Reading a nanobody interface on a fungal lectin domain

The binder covers a patch of strands and loops on a ricin B lectin domain-containing protein from Agaricomycetes, where leucines lie among polar and charged side chains. All structures here are computer models, and every outcome is predicted from them, not measured.

Target sequence: MPIATGLYIIKNVKQTNIAALADPNDGSPLAANARSYGDDEKWNVSLLGNGKYTIRNLQQASFANAGNRASAGATVEGRAQQQQWEIQETRVKGQYTIATTDSRIYWGLADDQPGTPIELSTSATDTRNWWSFERA

Starting nanobody: QVQLQESGGGLVQAGGSLRLSCAASGSIFKIYYMDWDRQAPGKQRELVATILSSGKTRYADSVKGRFTISRDNAKNTVYLQMNSLKPEDTAVYYCNALIQAIGEPVSDYWGQGTQVTVSS

Modelled complex:
């Protein structure tokens, strides 16, 4: 099922930490923390007419953006400029990948340490690259 | 129900100025942020400026130094002051806001747009 437009927390399947953006500066990394219930952990996820998504932080109003060069290891950052993402359900109901539209590289979270940056990763089947969307 | 209404568009010579307004009305609990977007013919919609509830502002590179977003919280209205206008600024300008209406989930709201035409 496609994710409907709405406000969500975005939780890593493997690590259970939640995507957040700590400040509004262009280039600031998205990182994951334990839930703190702040608006910096809430994301306006918008389904566009072309079936792609924008993902925008509630507190900072920055878009999740990996820049024009989407390679493995790149950090997902907050920027004023939007980027479109593919959000697709995995073989597990309720669990999703979030991928670049051109190179199909996935949001990933390497460990459960507070503040670990969200980085692009190549595996579509590694649960470190899978996310759940919980209504905020 | 919440509604957004733009005003202030029109025809202006290159180098001129316009001021757009966007008024939010209805049963509003909280406004998280408000945007101005634009869409030129044959182009994708572009985010132009944002003002956060804190008053912080953000701009597309193409308009920095020329456009200013501001807010009147008492009127739930944002403004876009557009100076040093260029023909490439010609577009329909849309107001968008992320708003929690009373008793509703947070949602995006859009105005109908106002045309800005910059002639050389």
């Amino acid at each position: 099922m496609p994710i409907a437009t709405g406000l969500y927390i975005i939780k890593n399947v493997k690590q259970t930490n939640i995507a957040a953006l700590a400040d509004p500066n262009d280039g600031s990394p998205l990182a994951a923390n334990a839930r703190s219930y702040g608006d910096d952990e809430k994301w306006n996820v918008s389904l566009l007419g072309n079936g792609k998504y924008t993902i925008r932080n509630l507190q900072q109003a920055s878009f999740a953006n990996a820049g024009n060069r989407a390679s493995a290891g790149a950090t997902v950052e907050g920027r004023a400029q939007q980027q479109q993402w593919e959000i697709q359900e995995t073989r597990v109901k309720g669990q999703y990948t979030i991928a670049t539209t051109d190179s199909r590289i996935y949001w990933g979270l390497a460990d459960d340490q507070p503040g670990t940056p969200i980085e692009l990763s190549t595996s579509a089947t590694d649960t470190r690259n899978w996310w759940s969307f919980e209504r905020a | 129900q919440v509604q957004l209404q733009e005003s202030g568009g029109g025809l202006v010579q290159a180098g001129g100025s316009l001021r757009l307004s966007c008024a939010a009305s209805g049963s509003i609990f909280k406004i998280y942020y408000m945007d101005w977007d634009r869409q030129a013919p044959g182009k994708q919609r572009e985010l132009v400026a944002t003002i956060l509830s804190s008053g912080k502002t953000r701009y597309a590179d193409s308009v920095k130094g020329r456009f200013t977003i501001s807010r009147d919280n008492a009127k739930n209205t944002v403004y876009l002051q557009m100076n040093s206008l260029k023909p490439e600024d010609t577009a329909v300008y849309y107001c968008n806001a992320l708003i929690q209406a009373i008793g509703e989930p947070v949602s995006d709201y859009w105005g109908q747009g106002t045309q800005v035409t910059v002639s050389s």

Numbering runs sequentially along each chain, not by an antibody scheme. Every substitution is in the binder, and each trial modifies the baseline, the best design so far.

Trial 1. What comes of K56R+Q100E+S107D? K56 in CDR2 grazes target P24, while Q100 and S107 in CDR3 make no lasting contact.

Prediction: The rank is essentially unchanged, so the baseline stays. The new arginine packs against target P24 and hydrogen-bonds to Q60, E100 remains unengaged, and D107 brushes target T5. Binder Y33 replaces L98 against target L58. New contacts need not bring a net gain.

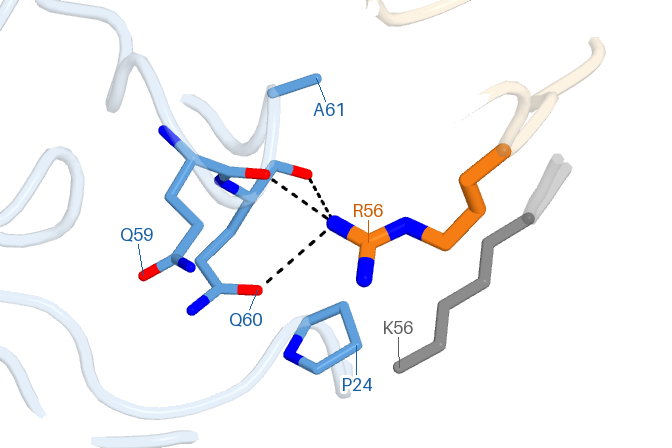
K56R near target P24 and Q60, with the old side chain gray, the new one orange and target residues blue. Dashes in these pictures mark polar contacts in a single prediction; some don't hold up in repeat predictions, and the text doesn't count them.

Trial 2. D35 in CDR1 forms a salt bridge with target R56. What happens when D35R reverses its charge?

Prediction: Binding is expected to be far weaker, and no reliable pose emerges. Two positive side chains facing each other probably repel.

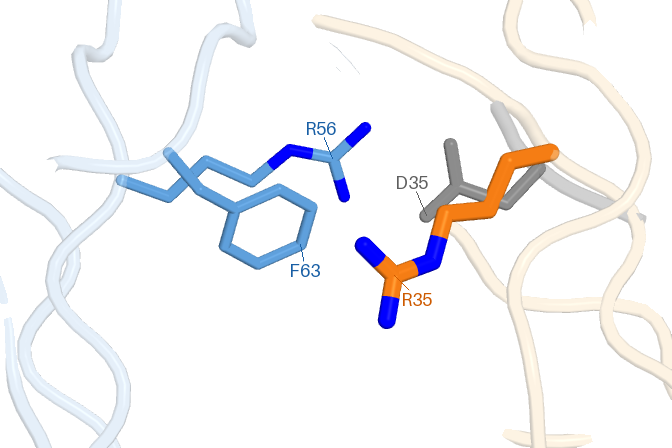
D35R overlaid on the earlier pose, beside target R56 and F63.

Trial 3. How does Y33E+Y59D+V106W fare? Y33 in CDR1 hydrogen-bonds to target N44 and packs against R56 and A61. Y59 in CDR2 has no stable contact, and V106 in CDR3 rests on target L7.

Prediction: It ranks much worse, and its placement is uncertain. Lost tyrosine packing or crowding by tryptophan could be responsible, but the effects cannot be separated.

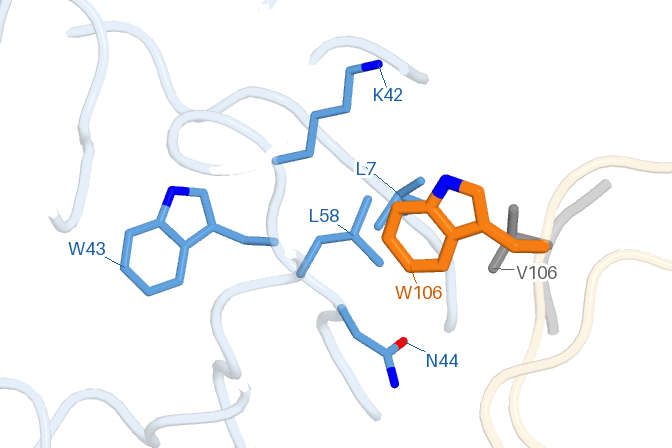
V106W overlaid on the earlier pose, near target L7, N44 and L58.

Trial 4. L52 in CDR2 lies against target Q60 and A61. What does the aromatic ring of L52F do there?

Prediction: The modelled interface deteriorates sharply, leaving no dependable pose. A broad, rigid ring may not fit where leucine does.

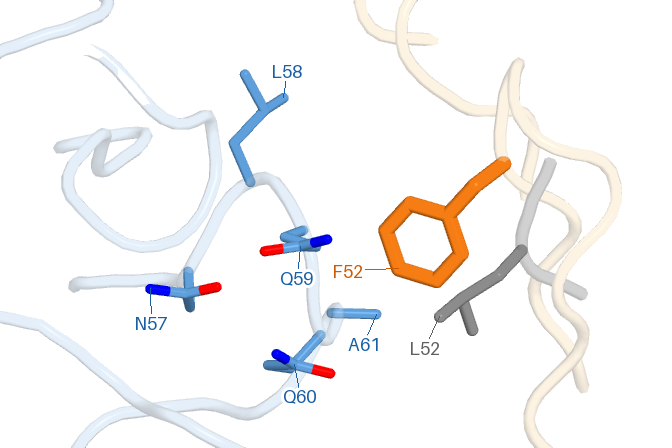
L52F beside target L58, Q60 and A61.

Trial 5. D35N turns the acid paired with target R56 into a similarly sized amide. How does the design respond?

Prediction: It is far inferior by the score, with no convincing pose. Since the shape hardly changes, the missing charge is the likely cause.

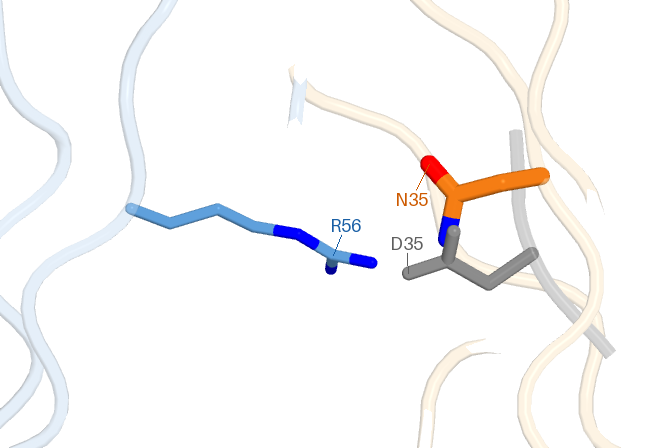
D35N beside target R56.

Trial 6. T50 in CDR2 also meets target R56, through a hydrogen bond. What follows from T50P?

Prediction: The substitution is predicted to diminish binding greatly, and the pose is unresolved. Proline lacks the hydroxyl and may also distort the local backbone.

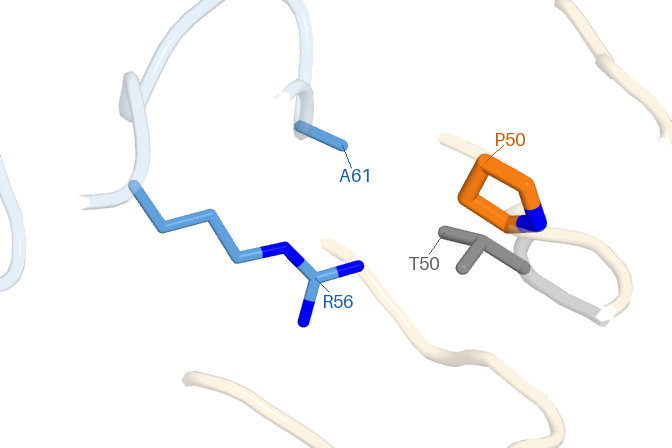
T50P near target R56 and A61.

Trial 7. Y33M puts a flexible, nonpolar chain in place of the tyrosine touching target N44, R56 and A61. Which way does the ranking go?

Prediction: The design ranks better and becomes the baseline. M33 packs against target R56 and L58, and binder Y32 gains target L7. The hydrogen bonds from positions 33 and 108 to target N44 disappear, as does binder L98's contact with L58. Methionine may let the surfaces settle together more comfortably.

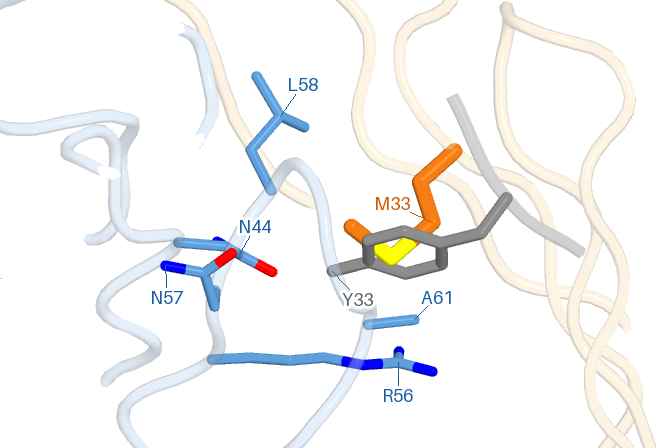
Y33M among target N44, R56, L58 and A61.

Trial 8. What is the effect of Y32F+T50N+R58V? Y32 in CDR1 packs against target L7 and L58, T50 hydrogen-bonds to target R56, and R58 in CDR2 bonds to the backbone of target Q60.

Prediction: Predicted binding is much weaker, without a trustworthy pose. Valine cannot reproduce arginine's hydrogen bonding, though either other substitution could contribute.

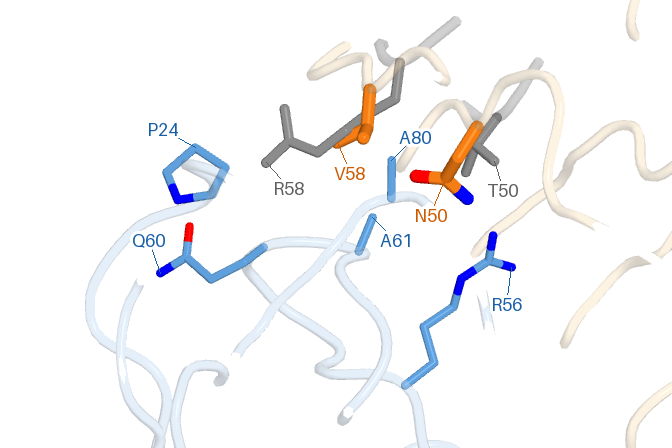
R58V and T50N near target P24, R56, Q60 and A61.

Trial 9. S107 in CDR3 now skims target T5. What does S107D do alone?

Prediction: The modelled interface improves, and D107 joins M33 in the baseline. The aspartate still only skims T5, but neighboring D108 recovers its hydrogen bond to target N44, while M33 leaves target L58. The benefit may be indirect, through the positioning of CDR3.

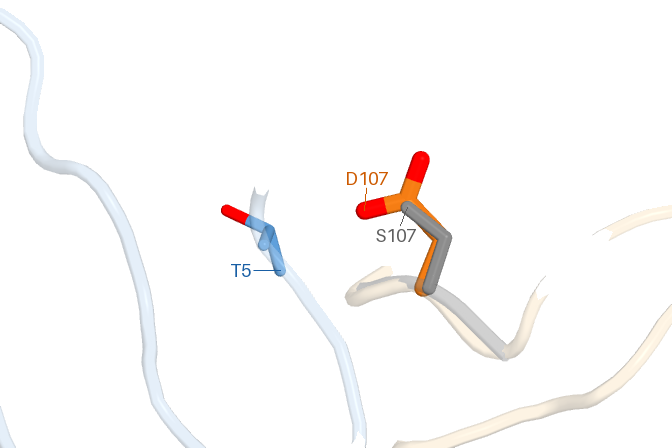
S107D beside target T5.

Trial 10. How does D35T, which offers a hydroxyl, compare with the salt bridge from D35 to target R56?

Prediction: It ranks far worse. T35 does hydrogen-bond to R56, but binder D108 loses its bond to target N44. A neutral partner seems a poor replacement for the charge pair.

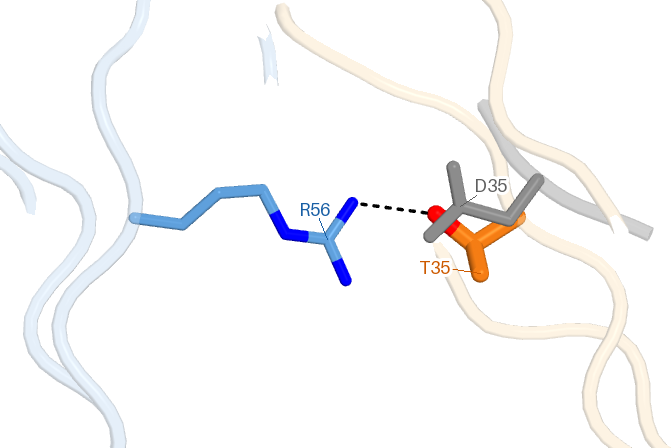
D35T beside target R56.

Trial 11. Where does T50W+L98H+D108N lead? T50 bonds to target R56. In CDR3, L98 packs against target N44, and D108 rests on T5 and hydrogen-bonds to N44 and S46.

Prediction: The variant is markedly inferior by the score and cannot be placed reliably. Added bulk, added polarity and lost charge are all plausible causes.

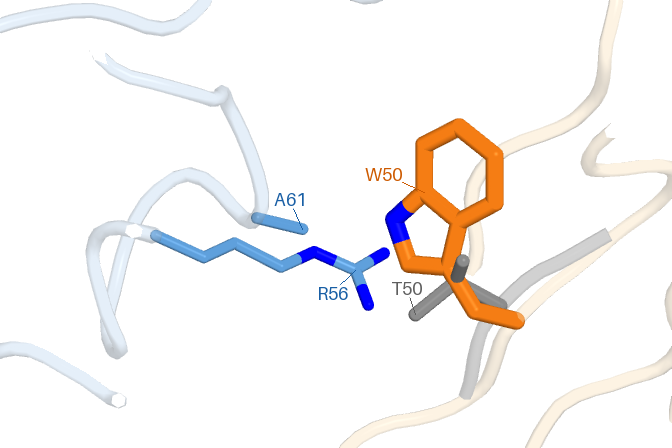
T50W overlaid on the earlier pose, near target R56 and A61.

Trial 12. What about M33S+R58K+D108I? M33 lies against target R56, binder R58 bonds to the backbone of target P24 and Q60, and D108 engages target T5, N44 and S46.

Prediction: Expected binding is far weaker, with the pose in doubt. Serine offers little packing, lysine lacks arginine's branched hydrogen-bonding tip, and isoleucine's side chain cannot hydrogen-bond. Any of these could matter.

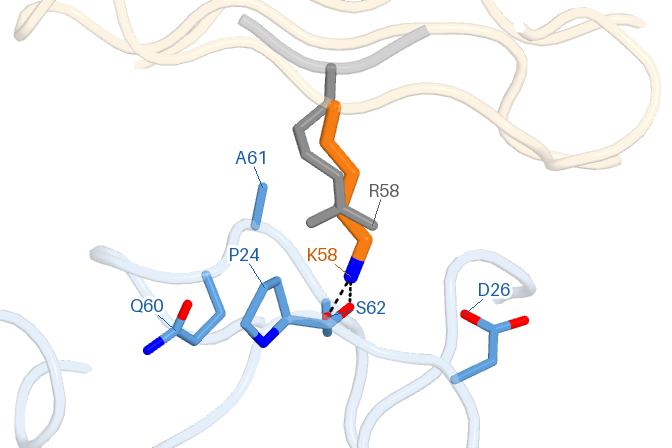
R58K near target P24, D26, Q60 and S62.

Trial 13. M33T alone shortens the side chain resting on target R56. What results?

Prediction: The design ranks much worse, and no clear pose forms. Tyrosine and methionine both offer a sizeable nonpolar surface, which threonine probably cannot supply.

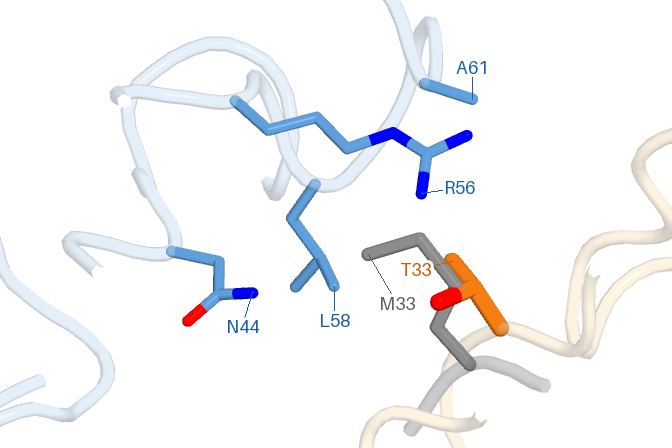
M33T near target N44, R56 and L58.

Trial 14. D108 touches target T5 and hydrogen-bonds to N44 and S46. How does another small polar residue perform in D108T?

Prediction: The modelled interface deteriorates badly. T108 only brushes those residues, although binder M33 regains target L58. Aspartate's carboxylate apparently accepts hydrogen bonds that threonine cannot sustain here.

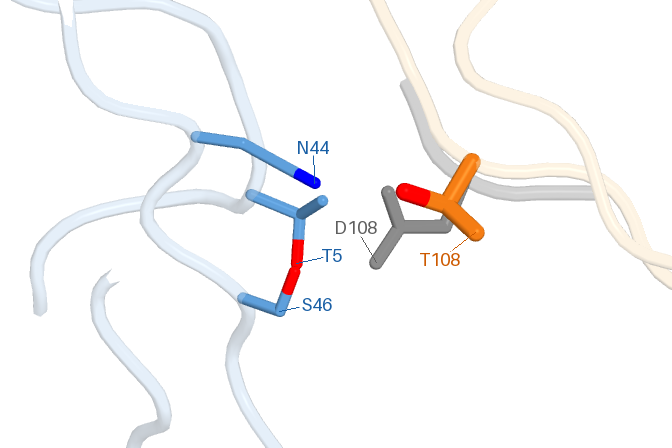
D108T beside target T5, N44 and S46.

Trial 15. What comes of Y32V+D35G+D107S? Y32 packs against target L7 and L58, D35 pairs with target R56, and D107 grazes target T5.

Prediction: The combination is predicted to boost binding and becomes the baseline. V32 keeps target L58, S107 still grazes T5, and G35 makes no lasting contact. Framework D37 takes over the salt bridge to target R56, while framework R45 packs against target Q82 and bonds to it backbone to backbone. Binder M33 and T50 lose R56, and D108 no longer packs on T5.

Glycine may make room for R56 to reach D37, which would explain why the other replacements of D35 fare differently. Still, no variant isolates its contribution.

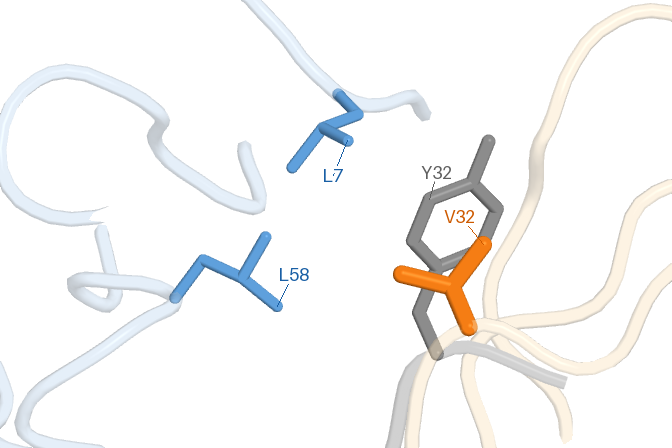
Y32V beside target L7 and L58.

This design is the overall best. It carries Y32V+Y33M+D35G, with serine restored at 107, and ranks far better than the start, with a confidently modelled interface.

Final nanobody: QVQLQESGGGLVQAGGSLRLSCAASGSIFKIVMMGWDRQAPGKQRELVATILSSGKTRYADSVKGRFTISRDNAKNTVYLQMNSLKPEDTAVYYCNALIQAIGEPVSDYWGQGTQVTVSS

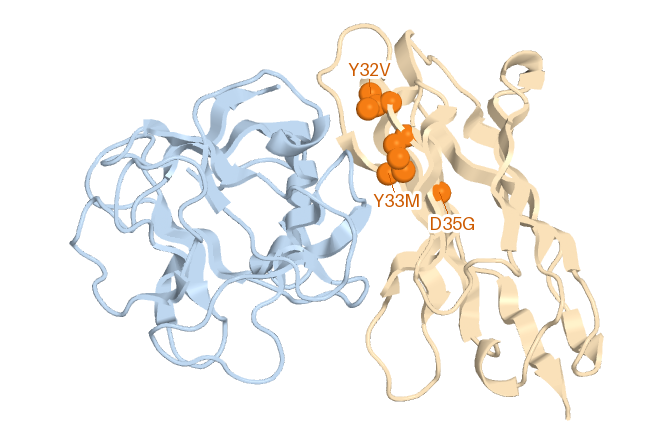
The final complex, with the target pale blue, the binder pale orange and side chains that differ from the start as orange spheres.

The predictions favor an acidic partner for target R56, supplied by binder D35 or, in the final arrangement, D37. They favor aspartate at binder 108 for hydrogen bonding near target N44 and S46. Binder R58 bonds to the backbone of target P24 and Q60, though it is never changed alone.

Nonpolar packing surrounds these anchors, with binder V32 and L52 on target L58, V106 on L7, L98 on N44, T50 on A61 and P105 on R135. Framework Q44, R45 and L47 extend the interface along target A80 to Q82. Methionine is favored at 33, although it has no steady contact in the final model.

The models argue against a positive charge facing target R56, or removing its acidic partner without a replacement. They also disfavor proline at binder 50, phenylalanine at 52, and threonine at 33 or 108.